Biochemist: The target is a DUF2382 domain-containing protein: MLDIKLAKSKMENEEGMNHLWIQLLQDEKTQPQKSEIQIRLPKGIYRSNNLNGFVENEREHIVVDAPDQDVIVEIFTQDAIQCGEMTIVVSLLTAETTVSQEISIQIVEEDEMDRVEIDEQVVERIKELRNTAPPYDAGTDIISIRPRILEKRDNEFSYLEKKYRVDY

The starting minibinder is: RRFLRFLRRLDLRIEREDGNYIVDAYRVYSDGSVRFLRRFYFPADADLERELERIIRRLKRLFRYFLAQ

Predicted starting complex, target first:
Amino acid sequence: MLDIKLAKSKMENEEGMNHLWIQLLQDEKTQPQKSEIQIRLPKGIYRSNNLNGFVENEREHIVVDAPDQDVIVEIFTQDAIQCGEMTIVVSLLTAETTVSQEISIQIVEEDEMDRVEIDEQVVERIKELRNTAPPYDAGTDIISIRPRILEKRDNEFSYLEKKYRVDY
Amino acid sequence: RRFLRFLRRLDLRIEREDGNYIVDAYRVYSDGSVRFLRRFYFPADADLERELERIIRRLKRLFRYFLAQ
Repeated sequence: MLDIKLAKSKMENEEGMNHLWIQLLQDEKTQPQKSEIQIRLPKGIYRSNNLNGFVENEREHIVVDAPDQDVIVEIFTQDAIQCGEMTIVVSLLTAETTVSQEISIQIVEEDEMDRVEIDEQVVERIKELRNTAPPYDAGTDIISIRPRILEKRDNEFSYLEKKYRVDY
Repeated sequence: RRFLRFLRRLDLRIEREDGNYIVDAYRVYSDGSVRFLRRFYFPADADLERELERIIRRLKRLFRYFLAQ
């Protein structure tokens, strides 16, 4: 059984961000079996690797091998897409069966985000994962292929940029 | 071991150009990656700190669930 939640009731149609929480609900005592979670996103909506640390295979399925697991992914928009209600489909794949569930997401322009509702249960789970995640090893010389963070600078606005930084 | 990608902070970049303030907002993640979020424009005679407070209050509302404990 799959239960699906979103952290925010809406997402911006351009450079928006949300989180999808997928819970594997165990109804009764069953033998553990390897399963895969497939997430199908509408055109123009993308996702991160899962925040739980599970392996993702060549088909971008998330591999789960325990029956009471959950999965959280960040989902996001990039280039502007058409606003409206869109559907995310999540499938649990086992050797014998496929179970699927849908959730609707509202894609809106940024000025409509003032009325966004936040699901505190999803938020608390994200914080839990963040607090238990292995720390980034700052002492390791890791060569990253990703874009560098914002250039450090010291100009007339540096004080204000530092003052208005929001840490999470 | 794989580095998990959590939103770490919101950064602003402030510039002055052609009689306006330009404020760019970015999302910064735990793996060092950066995503542009939005650009704001204000006249140079605007109260810059008041506008920055308004921007941050709005962004905090949209991303409040990532605020530090």

Structural biologist: All structures and binding effects here are computed predictions, not measurements.

Biochemist: What does the binder substitution Ile56→Lys do?

Structural biologist: It is predicted to destabilize the complex. Ile56, on the binder's helix, rests against the target's Tyr164 and Val166. The variant has no reliable pose, but a charge probably suits that nonpolar patch poorly. The starting design remains the template, the best so far.

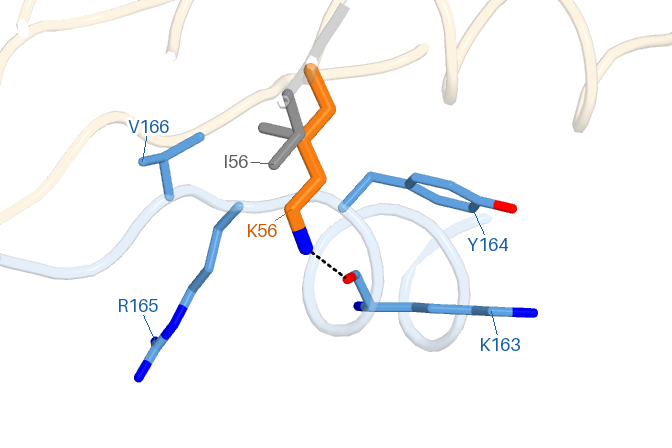
Ile56→Lys near target Tyr164 and Val166, with the old side chain gray, the new orange and target residues blue. Each close-up shows one of several predicted models, with close polar atoms joined by dashes; the text counts only contacts that most of the models share.

Biochemist: And Arg35→Glu, in the third strand?

Structural biologist: Predicted binding is weaker. Arg35 forms a salt bridge with target Glu15 and touches Phe76. Glutamate's placement is uncertain, but it may turn that attraction into repulsion.

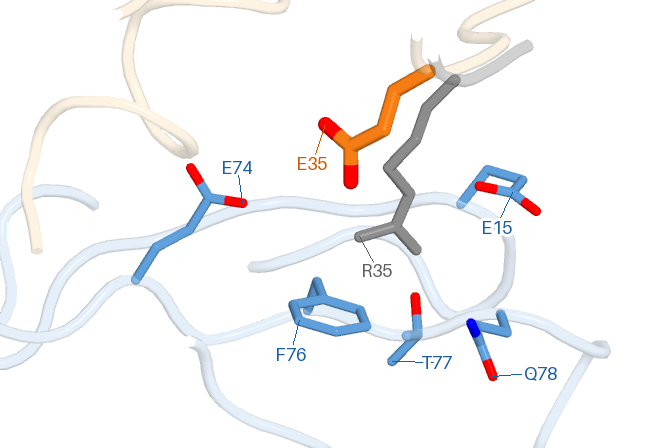
Arg35→Glu overlaid on the template's pose, near target Glu15 and Phe76.

Biochemist: What about Tyr29→Gln, in the second strand?

Structural biologist: Predicted binding is essentially unchanged, so tyrosine stays. Its hydrogen bond and packing with target Glu74 disappear, while binder Arg27 switches its salt bridge from target Glu15 to Glu74, perhaps compensating.

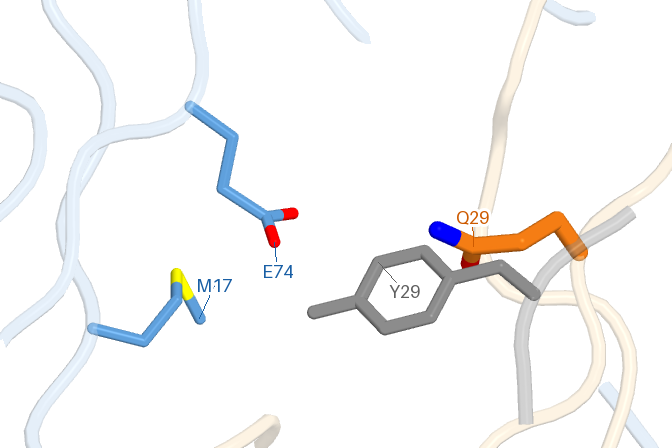
Tyr29→Gln beside target Met17 and Glu74.

Biochemist: How does Phe6→Leu fare?

Structural biologist: This step is predicted to destabilize the complex. Phe6, in the binder's opening loop, nestles among target Leu51, Leu129, Arg130 and Ala133. No dependable pose emerges with leucine, which may be too small to replace the ring.

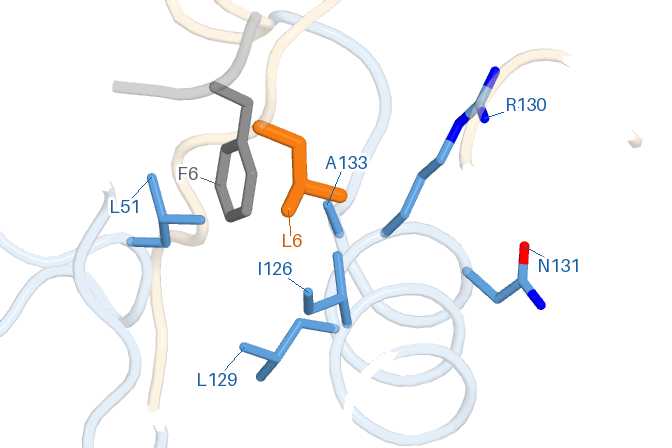
Phe6→Leu among target Leu51, Leu129, Arg130 and Ala133.

Biochemist: And Leu7→Ile/Arg58→His together?

Structural biologist: The pair gives weaker predicted binding. Loop residue Leu7 touches target Tyr168, while helical Arg58 pairs with target Glu110 and Asp114. Mostly neutral histidine would probably lose those salt bridges, but the pose is uncertain and neither substitution is isolated.

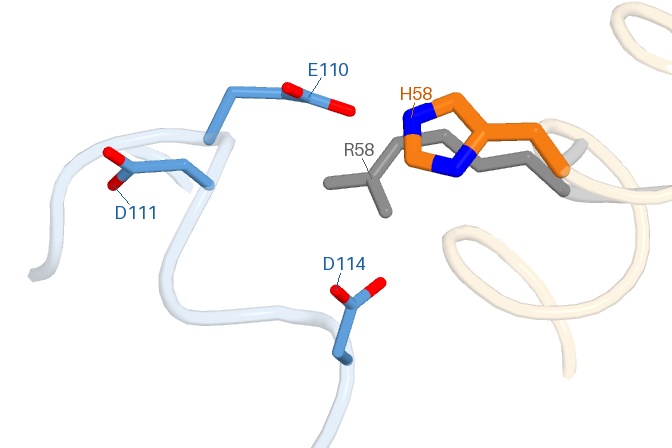
Arg58→His overlaid on the template's pose, near target Glu110 and Asp114.

Biochemist: What happens with Leu67→Met, just past the helix?

Structural biologist: Predicted binding weakens. Leu67 also leans on target Tyr168. Flexible methionine might fit that ring less snugly, though the variant cannot be placed reliably.

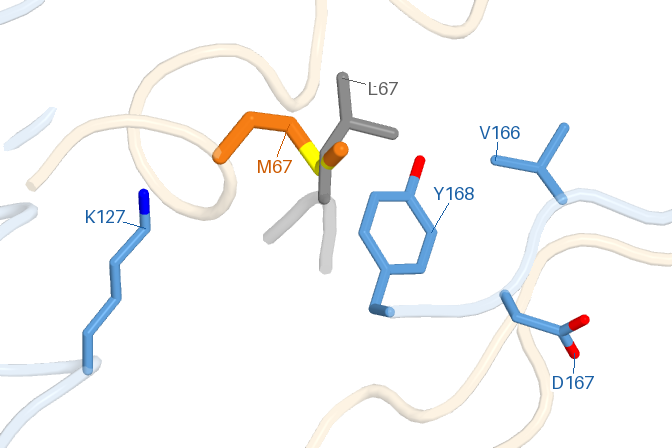
Leu67→Met overlaid on the template's pose, near target Tyr168.

Biochemist: And Ile14→Lys, in the first strand?

Structural biologist: That is predicted to destabilize the complex. Ile14 lies against target Phe157 and Glu161, and its backbone hydrogen-bonds to Arg153 and Glu161. Without a trustworthy new pose, I can only infer that lysine sacrifices nonpolar packing.

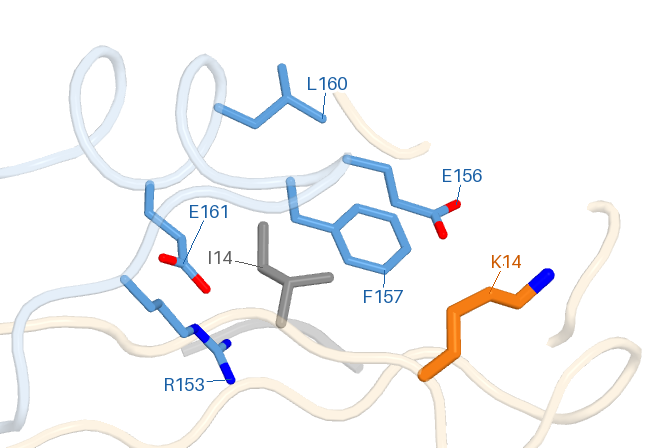
Ile14→Lys overlaid on the template's pose, near target Arg153, Phe157 and Glu161.

Biochemist: What does Leu4→Pro do in the opening loop?

Structural biologist: It is predicted to stabilize the complex, and this variant becomes the template. Proline keeps the contact with target Leu51. Binder Asp31 now meets target Tyr136, and binder Arg8 meets target Arg130 despite their like charges. Proline's restricted backbone may hold the loop in a useful shape.

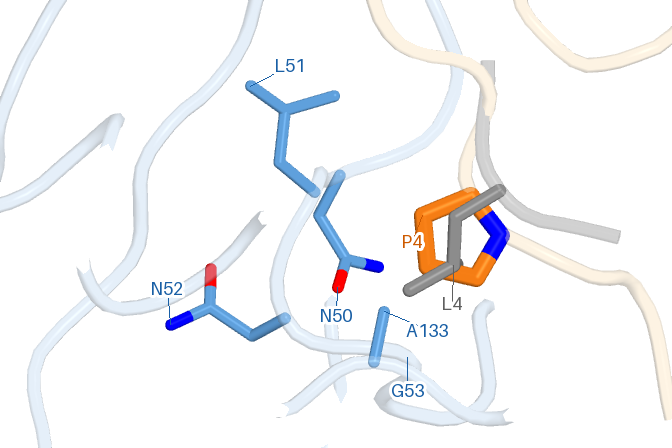
Leu4→Pro beside target Leu51.

Biochemist: How about Phe6→Val on that template?

Structural biologist: Predicted binding is far weaker. There is no convincing pose, but short, branched valine probably cannot span the space between target Leu51, Leu129, Arg130 and Ala133 as phenylalanine does.

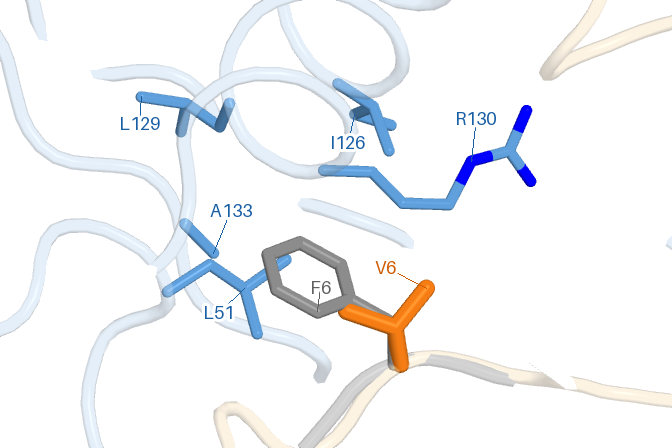
Phe6→Val overlaid on the template's pose, among target Leu51, Leu129 and Arg130.

Biochemist: And Arg8→Glu, in the first strand?

Structural biologist: Predicted stability is about the same, so Arg8 stays. The like-charge contact with target Arg130 goes, while the backbone hydrogen bond to target Tyr168 survives. The backbone seems to matter more here than the charge.

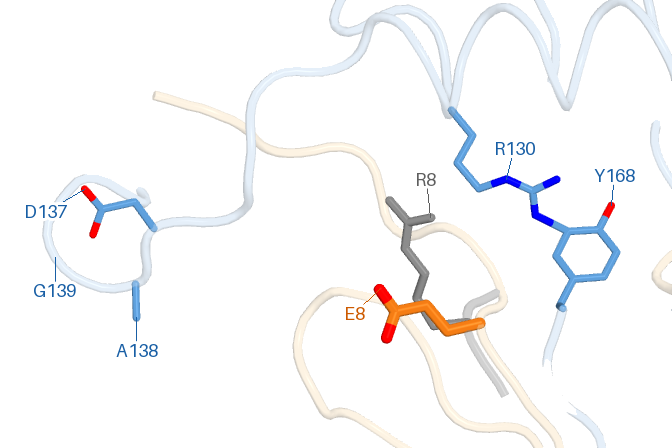
Arg8→Glu near target Arg130 and Tyr168.

Biochemist: What about Arg9→Ser/Leu10→Thr, further along that strand?

Structural biologist: Predicted binding is stronger, and both enter the template. Ser9 still touches target Arg165 but removes a neighboring positive charge. Thr10 gives up packing against target Val166, keeps their backbone bond, and adds a hydrogen bond to its contact with target Tyr168. Binder Arg1 also gains backbone bonds to target Thr140 and Ile142. Less repulsion and added bonding could both help, so neither substitution alone gets the credit.

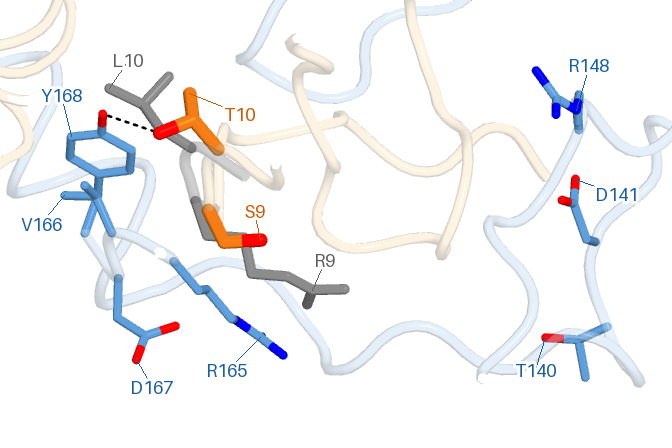
Arg9→Ser/Leu10→Thr alongside target Arg165, Val166 and Tyr168.

Biochemist: And Arg2→Ala?

Structural biologist: There is little change in predicted binding, and the template stands. This loop position loses its hydrogen bond to target Asn49, and alanine only grazes target Gly53 and Phe54. That bond appears dispensable.

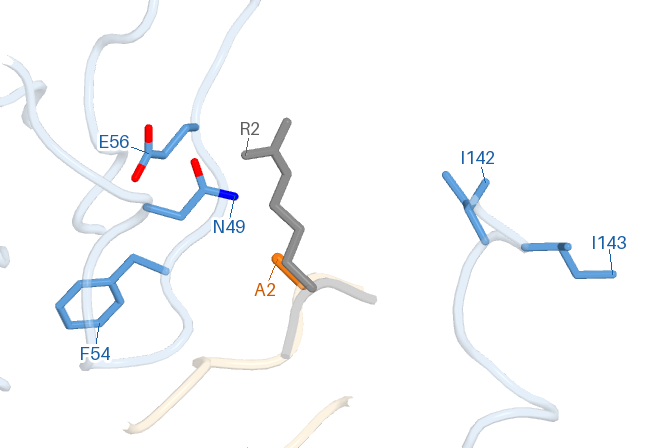
Arg2→Ala near target Asn49 and Phe54.

Biochemist: What does Phe6→Ile do?

Structural biologist: It is predicted to destabilize the complex greatly. Isoleucine retains target Arg130 and Ala133 but no longer reaches Leu51 or Leu129. Together with leucine and valine, this suggests that hydrophobicity alone cannot replace the ring's size and shape.

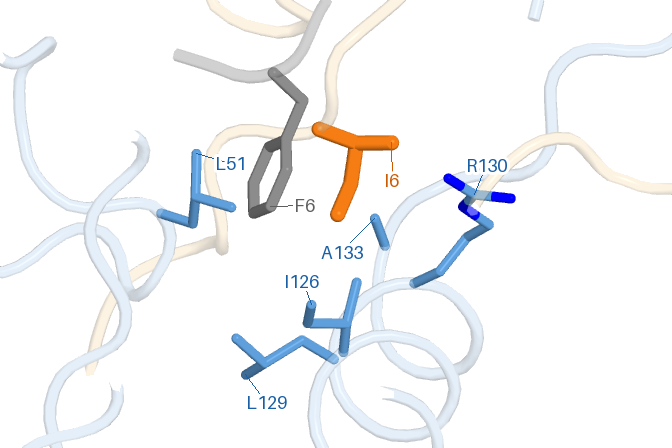
Phe6→Ile among target Leu51, Leu129, Arg130 and Ala133.

Biochemist: And Leu62→His, on the helix?

Structural biologist: Predicted binding holds roughly level, so leucine remains. Histidine keeps the backbone bond to target Lys8, adds hydrogen bonds to Glu12 and Glu110, and touches Met113. The cost of stripping water from polar groups may offset those gains.

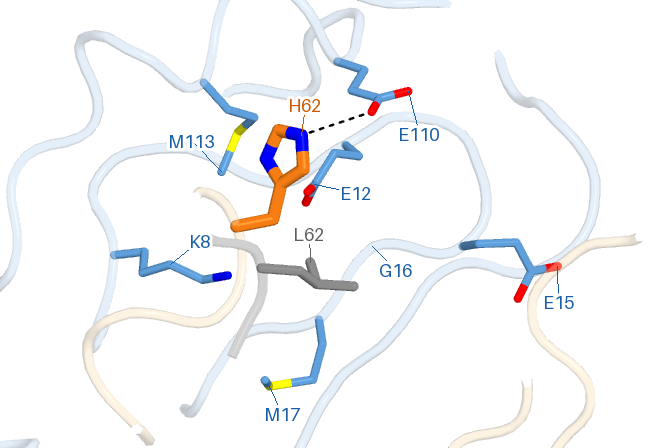
Leu62→His near target Lys8, Glu12, Glu110 and Met113.

Biochemist: How does Gly32→Val fare, in the third strand?

Structural biologist: It weakens predicted binding and is dropped. Glycine only brushes target Arg148 and Ile149. Valine contacts target Ile142, while binder Arg1 loses its backbone bonds. Those also vanish harmlessly with Arg2→Ala, so the contacts don't explain this result.

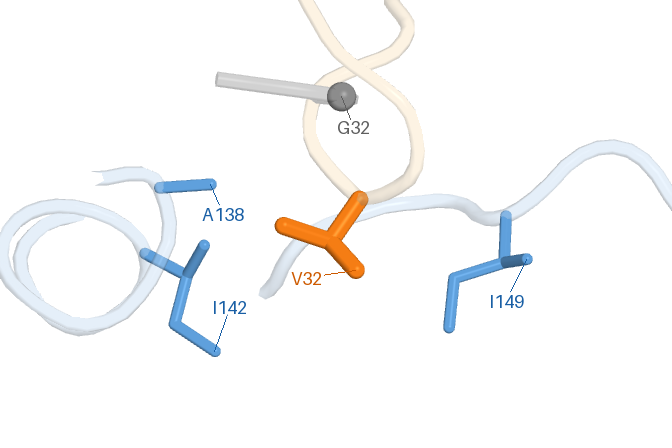
Gly32→Val near target Ile142 and Ile149, with the template overlaid on the new pose.

Biochemist: And Tyr65→Met, on the helix?

Structural biologist: This step is predicted to stabilize the complex and is kept. Tyrosine touches target Ala7, Lys8, Met17, His19 and Val123, hydrogen-bonding to His19. Methionine loses that bond and settles against His19, Val123 and Ile126, perhaps fitting this largely nonpolar surface better. Binder Arg27 and Arg35 also regain salt bridges to target Glu15.

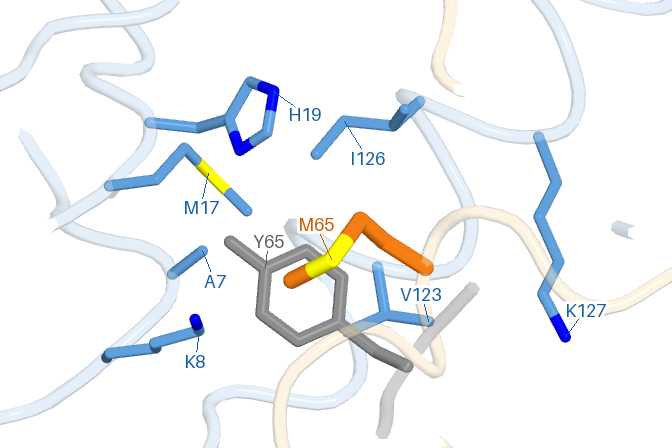
Tyr65→Met near target His19, Val123 and Ile126.

Biochemist: Which design is best overall?

Structural biologist: The one carrying Leu4→Pro/Arg9→Ser/Leu10→Thr/Tyr65→Met, with far stronger predicted binding than the start: RRFPRFLRSTDLRIEREDGNYIVDAYRVYSDGSVRFLRRFYFPADADLERELERIIRRLKRLFRMFLAQ

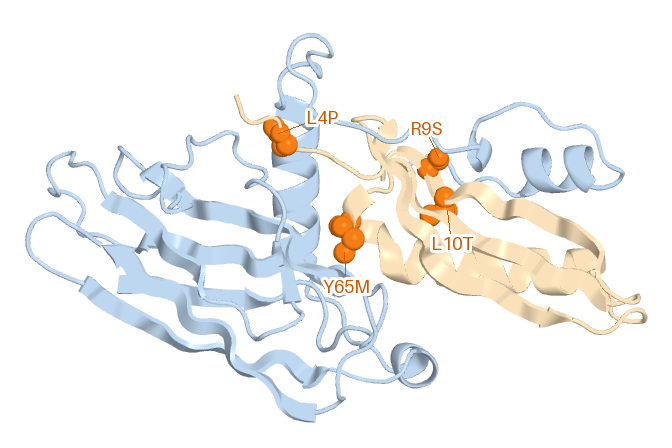
The final complex, with the target pale blue, the binder pale orange and substituted side chains as orange spheres.

Biochemist: So what does this target want from a binder?

Structural biologist: The predictions favor a first strand whose backbone pairs with target Val166 and Tyr168, with small polar residues together at binder positions 9 and 10. They favor proline at 4, phenylalanine's ring at 6 and methionine at 65. Nonpolar Ile14, Ile56 and Leu67 should cover the target's Phe157, Tyr164 and Tyr168, respectively. Positive charge suits position 35, facing target Glu15, and possibly 58, facing target Glu110 and Asp114.

They argue against smaller aliphatic residues at 6, lysine at 14 or 56, glutamate at 35, methionine at 67 and valine at 32. Positions 2, 8, 29 and 62 tolerate the substitutions tried, and extra contacts alone do not guarantee stronger predicted binding.